The target is a gamma-glutamylcyclotransferase from Bacteroidota.

Target sequence: MKQDQHHLFVYGSLRKGFHHAVHQYISKYFSFVCNGKIKGTLSDMGEYPAATPCEEEHYIIGELYVINNEDEFNWAIEQLDEYEGLFPEEDEGEKVLFQREMTTVFADTGDIKHAWVYWYNGDISGRPVIASGDVMQYIREKYKQST

Starting minibinder sequence: SEEKRRRIAEAVEKLMELRDMLIEVLEEPADSDEDKEEIARRIREIFRLFKQYIKKLWSLMVN

Folding the sequences together gives this model.
């Protein structure tokens, strides 16, 4: 079985550094592989970050994981799909806001990997771009400015 | 502000309560399809509340 089909890249609330609570689920089923980045634009949607594919040289910082037991992948990922797919609507009614697709991961080790990523399907027009691509850096900067 | 810090602390406290509940659910044995369905339903309920408080934290820390 190809390991790449069972890799997950997380950049938002599922990251270890964001908050330990949701990460308990990740650590149950997945093992950390490395830090890395993916090509994409990261936007602040007001209540959550959103990644969208891009042609530009924009990168999103995150963490790469691999499933512990391949037989458990479909079960483990199904619960995460529910987590990512249940965001509140904004002004235009209820919509499925994220979907999972494979993408290239540029590992900090120098390796090229492939992993599932949750991509935003909504409209990012007028939303702030998180230029660093790093949710943790963005939160630190914004909180420091507001205090 | 004192109010913002208090609201952040409240949200974090709720997330920690949900974490403890999640740990208990993840440790339960699943011997049947009915057990697995019940576990999934409980995880879904916990995740719905996680999202609620995570969004609140984002709003409080970023704005």
């Amino acid at each position: 079985m190809k390991q790449d089909q069972h890799h997950l890249f997380v950049y938002g609330s599922l990251r270890k550094g964001f908050h330990h609570a949701v990460h308990q689920y990740i650590s149950k089923y997945f093992s950390f592989v490395c830090n890395g980045k993916i090509k994409g634009t990261l936007s602040d949607m007001g209540e959550y970050p959103a990644a969208t594919p891009c042609e530009e040289e924009h990168y999103i910082i995150g963490e790469l994981y691999v499933i512990n037991n391949e037989d458990e992948f479909n079960w483990a990922i199904e619960q995460l799909d529910e987590y990512e797919g249940l965001f509140p609507e904004e002004d235009e009614g209820e919509k499925v806001l994220f979907q999972r697709e494979m993408t290239t991961v540029f590992a900090d080790t120098g390796d090229i990997k492939h992993a599932w990523v949750y991509w935003y399907n909504g409209d990012i027009s007028g939303r702030p771009v998180i230029a660093s691509g790093d949710v943790m850096q963005y939160i630190r900067e914004k909180y420091k400015q507001s205090t | 502000s004192e109010e913002k810090r208090r609201r952040i602390a409240e949200a974090v406290e709720k997330l920690m309560e949900l974490r403890d509940m999640l740990i208990e659910v993840l440790e339960e044995p699943a011997d049947s399809d009915e057990d697995k369905e019940e576990i999934a339903r409980r995880i879904r309920e916990i995740f719905r509340l996680f999202k609620q408080y995570i969004k609140k934290l984002w709003s409080l820390m970023v704005n």

However plausible they look, all structures and binding effects here are computed, not measured.

## Candidate 1

The Lys36Arg and Met61Leu variant, modelled with the target, seemingly binds no differently from the starting design. Both positions lie in the binder's second helix. Arginine rests against target Trp75 as lysine did. Leucine keeps methionine's hydrophobic contacts with target Ile139 and Tyr143, though the backbone hydrogen bond to Tyr143 disappears. The starting design remains the running best.

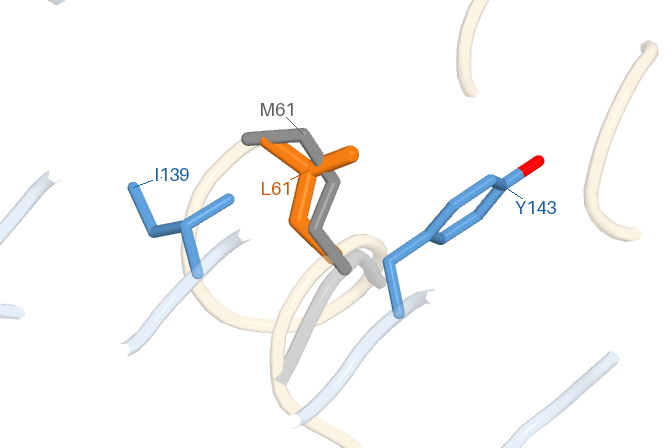
Met61Leu beside target Ile139 and Tyr143, with the old side chain gray, the new one orange and target residues blue. These views use one predicted model apiece and draw its polar contacts as dashes; some don't hold up in repeat predictions, and the text doesn't count them.

## Candidate 2

Engineered into the running best, Lys51Val and Met61Asn sharply loosen predicted binding. No reliable placement of the binder emerges. Lys51 had lain against target Tyr83 and Leu86 and hydrogen-bonded to their backbone. Short, branched valine may lack that reach, while polar asparagine may suit target Ile139 and Tyr143 poorly. Either could be responsible, and neither is kept.

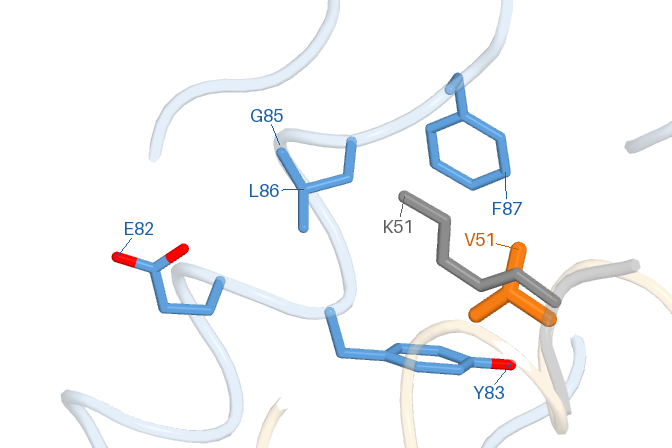
Lys51Val overlaid on the earlier pose, near target Tyr83, Gly85 and Leu86.

## Candidate 3

Lys36His and Phe47Asp, applied to this binder, yield a far looser predicted binder, and both are dropped. The model cannot settle on a bound arrangement. Phe47 had nestled among target Tyr25, Gln79 and Tyr83, where a small, charged aspartate would probably be costly to bury. Histidine's effect beside target Trp75 cannot be separated from this.

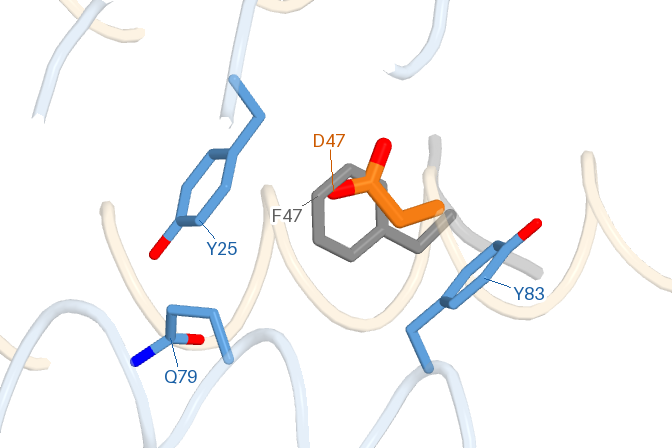
Phe47Asp superimposed on the earlier pose, with target Tyr25, Gln79 and Tyr83.

## Candidate 4

Here is what Val12Arg and Met61Trp do: they raise predicted affinity. Arg12, in the first helix, only grazes target His19, as valine did. Trp61 retains the contacts with target Ile139 and Tyr143, backbone hydrogen bond included, and extends to target Phe18. Binder Trp58 also gains target Ile130. The larger ring plausibly fills this hydrophobic patch better, although its effect is not isolated. This becomes the running best.

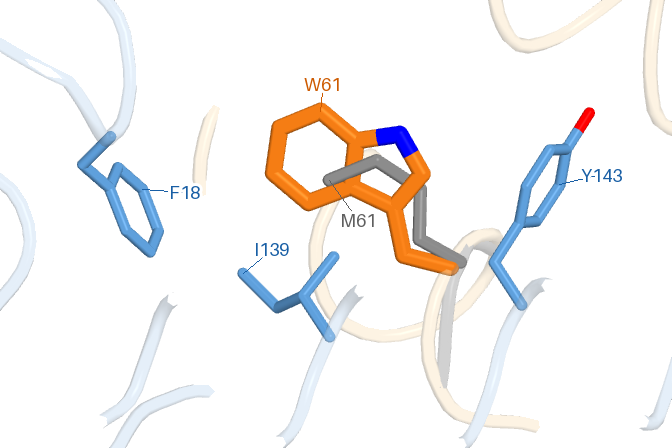
Met61Trp among target Phe18, Ile139 and Tyr143.

## Candidate 5

The Lys36Arg, Phe50Met and Trp58Tyr variant is predicted to bind more tightly than the running best. Arg36 stays on target Trp75, and Met50 covers target Ala21 and Val22 as phenylalanine did. Tyr58 keeps the hydrogen bond to target Asp44 and contacts with Phe18, Glu47, Tyr48, Pro49 and Ile139, exchanging Ile130, Val135 and Tyr138 for Gly46.

Elsewhere, binder Arg44 gains a hydrogen bond to target Gln79, binder Ile54 reaches target Val22, and binder Lys55 reaches target Tyr48. The smaller side chains may let the helix seat better, but no single mutation can be credited. All three are carried forward.

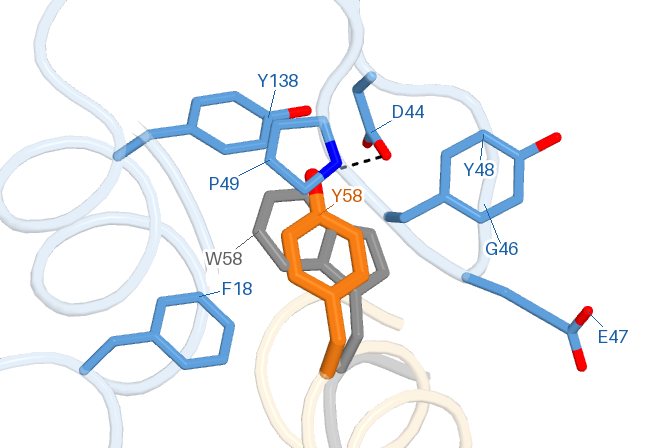
Trp58Tyr with target Phe18, Asp44, Gly46 to Pro49, and Tyr138.

## Candidate 6

Modelled in the complex, the Arg19Glu and Lys55Phe variant seems no different as a binder. Glu19 keeps arginine's contacts with target Ala21 and Gln24 and adds hydrogen bonds to His20 and Gln24. These may merely replace bonds to water. Phe55 lies against target Glu47 and Tyr48, as lysine did. Neither is adopted.

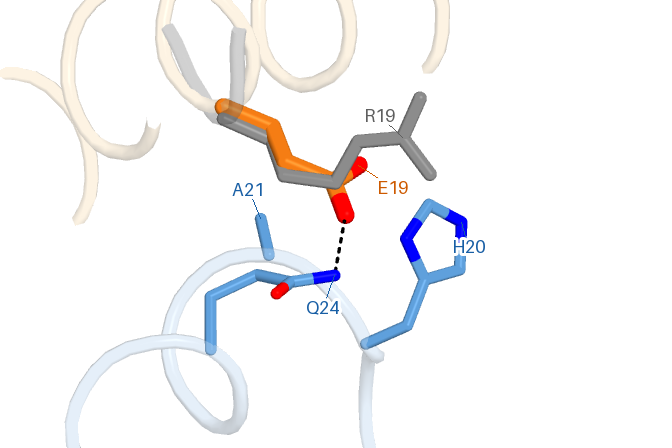
Arg19Glu beside target His20, Ala21 and Gln24.

## Candidate 7

Built into the running best, Lys4Arg, Lys55Phe and Val62Thr preserve predicted binding. Arg4 keeps lysine's hydrogen bond to target Ser146, adds one to its backbone and touches Tyr143. Phe55 again meets target Glu47 and Tyr48. Threonine, shaped much like valine, retains target Tyr138, Ile139 and Lys142, suggesting that position 62 accepts some polarity. The running best stands.

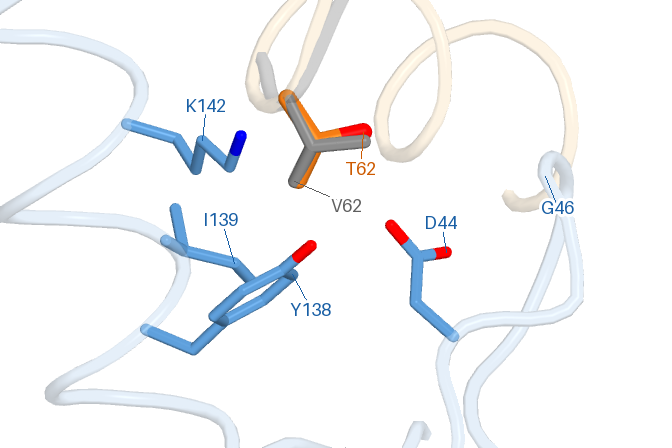
Val62Thr near target Tyr138, Ile139 and Lys142.

## Candidate 8

Glu37Asp and Arg48Lys yield a binder predicted to match the running best. Position 37 has no lasting target contact before or after, and position 48 goes from none to brushing target Glu89. Such charge-preserving swaps outside the main interface probably matter little, and they are not retained.

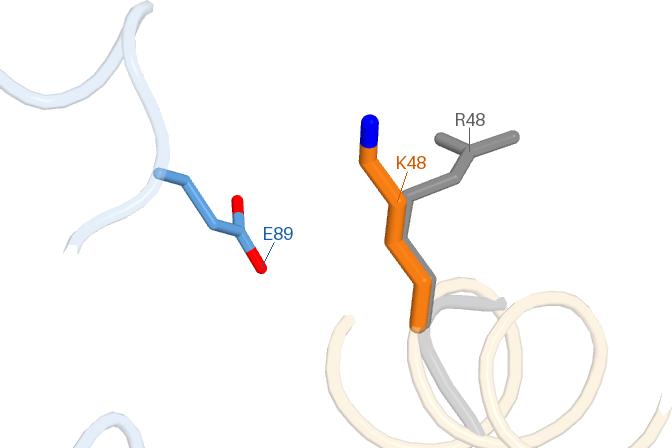
Arg48Lys and target Glu89.

## Candidate 9

Together, Lys4Arg, Arg19Glu and Glu24Ala leave predicted affinity essentially unchanged. Arg4 still bonds to target Ser146 and adds Tyr143, while Glu19 again bonds to target His20 and Gln24. Binder position 24 makes no sustained contact with either side chain. Extra polar contacts along the first helix again bring no evident benefit, and none of the mutations is kept.

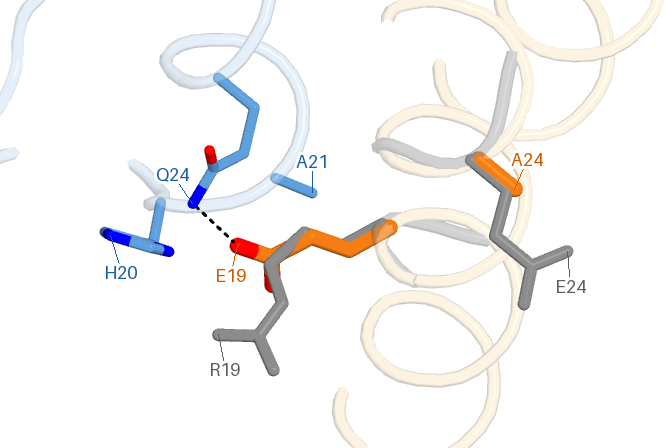
Arg19Glu and Glu24Ala, with target His20, Ala21 and Gln24.

## Candidate 10

The Phe47Leu and Lys55Arg variant is expected to bind about as tightly as the running best, which stays in place. Leu47 holds target Tyr25 and Gln79 but loses Tyr83, while binder Leu22 gains firmer contact with Tyr25. Arg55 keeps target Glu47 and Tyr48. Set beside the aspartate variant, this suggests that position 47 needs hydrophobicity more than an aromatic ring.

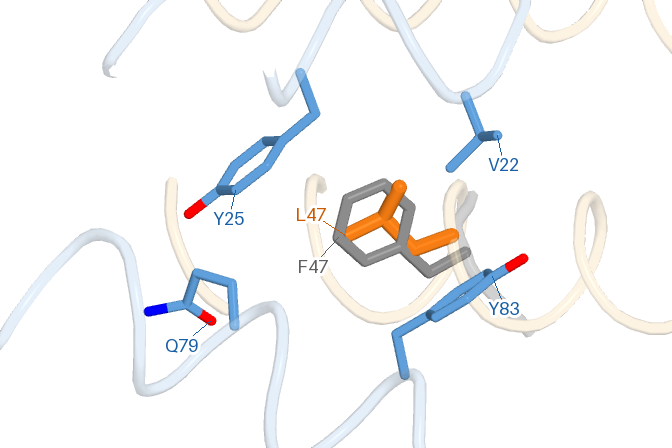
Phe47Leu with target Val22, Tyr25, Gln79 and Tyr83.

## Candidate 11

The Leu15Trp, Phe47Leu and Tyr58Met variant appears far weaker when modelled with the target, and is discarded. No dependable pose is found. Phe47Leu was tolerated in candidate 10, so suspicion falls on the others. Tryptophan may crowd target His19, where leucine rested, and methionine lacks the ring and hydroxyl with which Tyr58 engaged target Phe18 and Asp44.

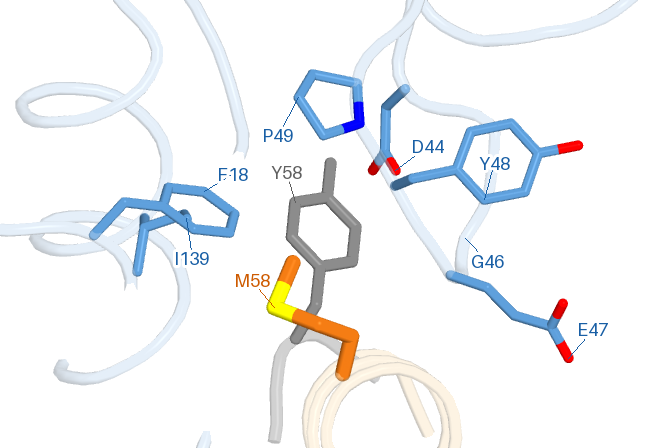
Tyr58Met with target Phe18, Asp44, Gly46 to Pro49, and Ile139.

## Candidate 12

Introduced into the running best, Lys55Phe and Leu60Pro greatly loosen predicted binding, and the pair is dropped. Phe55 keeps its usual partners. Leu60 only skimmed target Tyr143, whereas proline touches Ile139. Binder Trp61 gains target Tyr138, but binder Ile8, Leu15 and Ile54 lose target Tyr143, His19 and Phe18, respectively. Since Lys55Phe was tolerated twice, the likely cause is proline, which lacks the backbone amide hydrogen a helix needs.

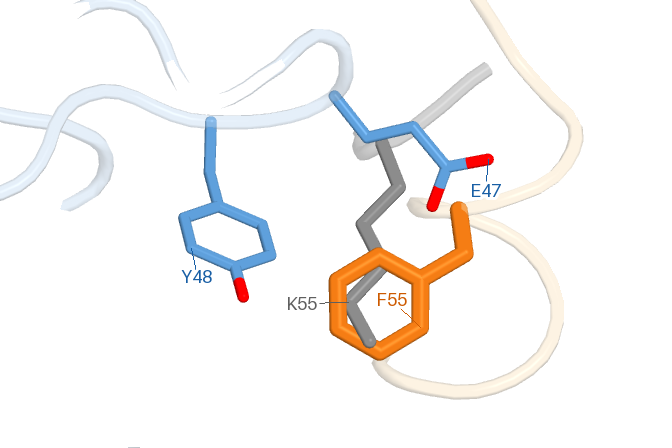
Lys55Phe beside target Glu47 and Tyr48.

## Candidate 13

Ile8Leu, Lys51Leu and Ser59Thr give a predicted equivalent of the running best and are not adopted. Leu8 keeps target Tyr143. Thr59 hydrogen-bonds to the backbone of target Gly46, which serine only brushed. Leu51 still lies against target Tyr83 without lysine's hydrogen bond, so that bond appears dispensable here. Candidate 2's loss may instead reflect valine's shape or the accompanying asparagine.

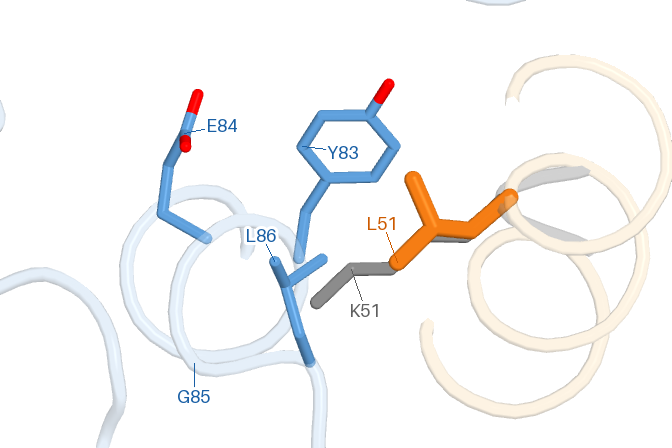
Lys51Leu beside target Tyr83 to Leu86.

## Candidate 14

In combination, Leu22Arg, Ile23Tyr and Val62Ile lower predicted affinity steeply, and all are set aside. The binder has no trustworthy placement. Leu22 lay lightly against target Ala21, Gln24 and Tyr25, and Ile23 against Gln24, so a long charged chain and a bulky ring may crowd that target helix. Val62Ile, beside target Tyr138, Ile139 and Lys142, is chemically milder but cannot be cleared.

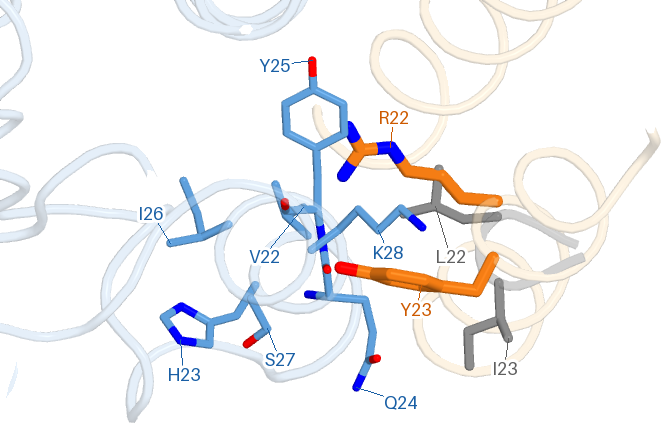
Ile23Tyr and Leu22Arg overlaid on the earlier pose, alongside target Val22 to Lys28.

## Candidate 15

The Ile54Phe, Tyr58Arg and Ser59Ile variant is predicted to bind far less tightly than the running best, and is not kept. The binder shifts position. Arg58 only skims target Gly46 and Glu47, giving up tyrosine's broad packing and its bond to Asp44. Phe54 keeps target Val22 but trades Phe18 for His19, and Ile59 loses serine's faint touch on Gly46. Binder Ile8, Leu15 and Lys55 also lose contacts. Removing the ring at 58 is a plausible cause, though added bulk at 54 may contribute.

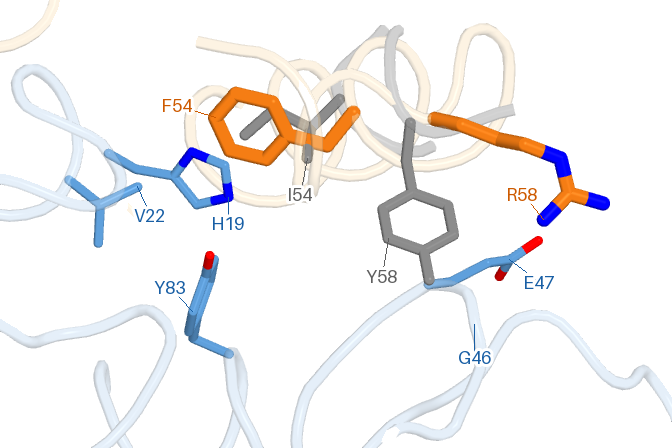
Tyr58Arg and Ile54Phe, with the old binder overlaid on the new pose, near target His19, Val22, Gly46, Glu47 and Tyr83.

## Candidate 16

The modelled Ile23Val and Ser59Phe variant is seemingly neither stronger nor weaker. Valine still reaches target Gln24, and phenylalanine grazes target Gly46 as serine did, suggesting room for bulk at 59. Binder Phe47 gains target Val22, while binder Val62 loses target Ile139. The running best is unchanged.

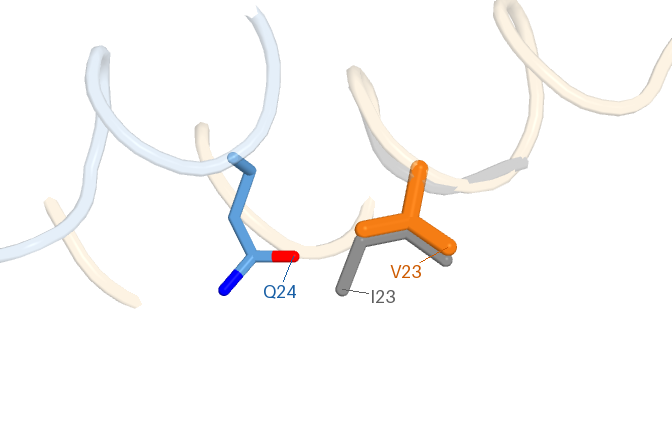
Ile23Val against target Gln24.

## Candidate 17

Placed in the running best, Met16Thr and Ser59Gln maintain predicted binding. Thr16 gives up methionine's marginal contact with target His19, and Gln59 settles against target Glu47 where serine brushed Gly46. Both positions appear peripheral, and neither mutation is carried forward.

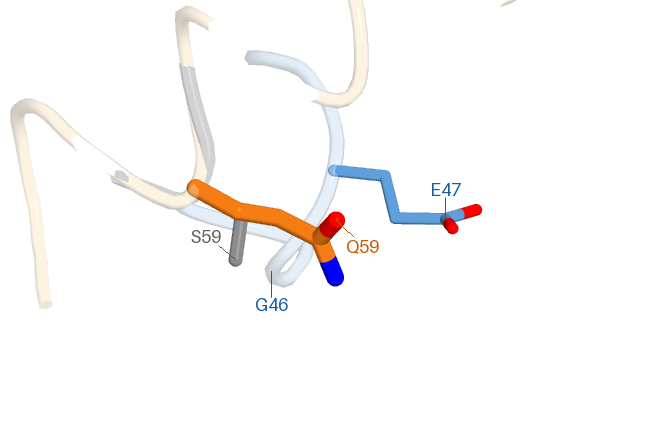
Ser59Gln beside target Gly46 and Glu47.

## Candidate 18

Leu15Lys and Leu22Asp yield a much looser predicted binder and are dropped. Leu15 had rested on target His19, and Leu22 lightly on target Ala21, Gln24 and Tyr25, but neither replacement holds a target contact. Binder Ile8, Arg19 and Ile23 also lose partners, while binder Tyr53 and Ile54 pick up target His19. The new charges may dislodge the first helix or disturb its packing with the second.

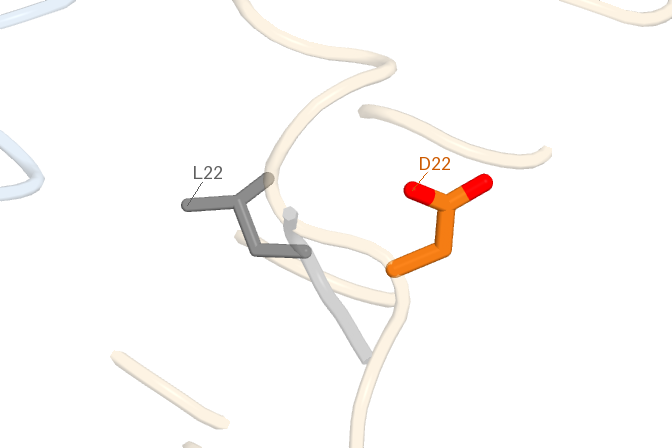
Leu22Asp, with the old binder overlaid on the new pose and no target residue close enough to draw.

## Candidate 19

Arg19Lys and Leu26Met keep predicted affinity about level. Lys19 retains target Ala21 and Gln24. Met26 preserves leucine's contacts with target Tyr25 and Lys28, including the backbone hydrogen bond to Lys28, and adds Gln24. Similar chemistry seems to do the same job, and the running best stays.

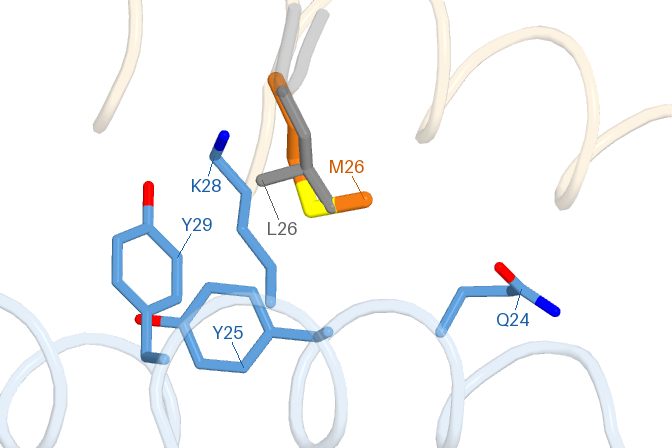
Leu26Met with target Gln24, Tyr25, Lys28 and Tyr29.

## The resulting design

The best design overall is candidate 5, which carries Val12Arg, Lys36Arg, Phe50Met, Trp58Tyr and Met61Trp. It is predicted to bind more tightly than the starting design, with a confidently modelled interface.

Final sequence: SEEKRRRIAEAREKLMELRDMLIEVLEEPADSDEDREEIARRIREIFRLMKQYIKKLYSLWVN

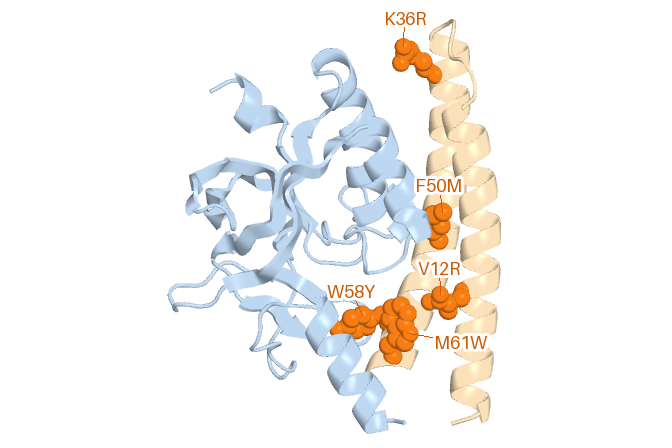
The final complex, with the target pale blue, the binder pale orange and side chains that differ from the start as orange spheres.

## What the target wants

The predictions favor an intact second helix with a largely hydrophobic face. At position 58 they favor an aromatic side chain that spans target Phe18, Tyr48, Pro49 and Ile139 and hydrogen-bonds to Asp44. The best design has tyrosine there, with Trp61 against target Phe18, Ile139 and Tyr143. Phenylalanine or leucine suits position 47 beside target Tyr25, while Met50 and Ile54 cover target Val22. Lysine or leucine serves at 51 against target Tyr83.

On the first helix, the models favor keeping leucine at 15 and 22, with aliphatic side chains at 8, 23 and 26. Positions 4, 19, 55 and 59 tolerate substitution, but added hydrogen bonds at 4, 19 and 59 bring no predicted gain.

The large predicted losses all involve combined mutations, so the cautions are inferences. Avoid charge at 15, 22 and 47, proline in the second helix and loss of the ring at 58. Be wary of bulky rings at 15, 23 and 54, valine at 51 and a small polar residue at 61.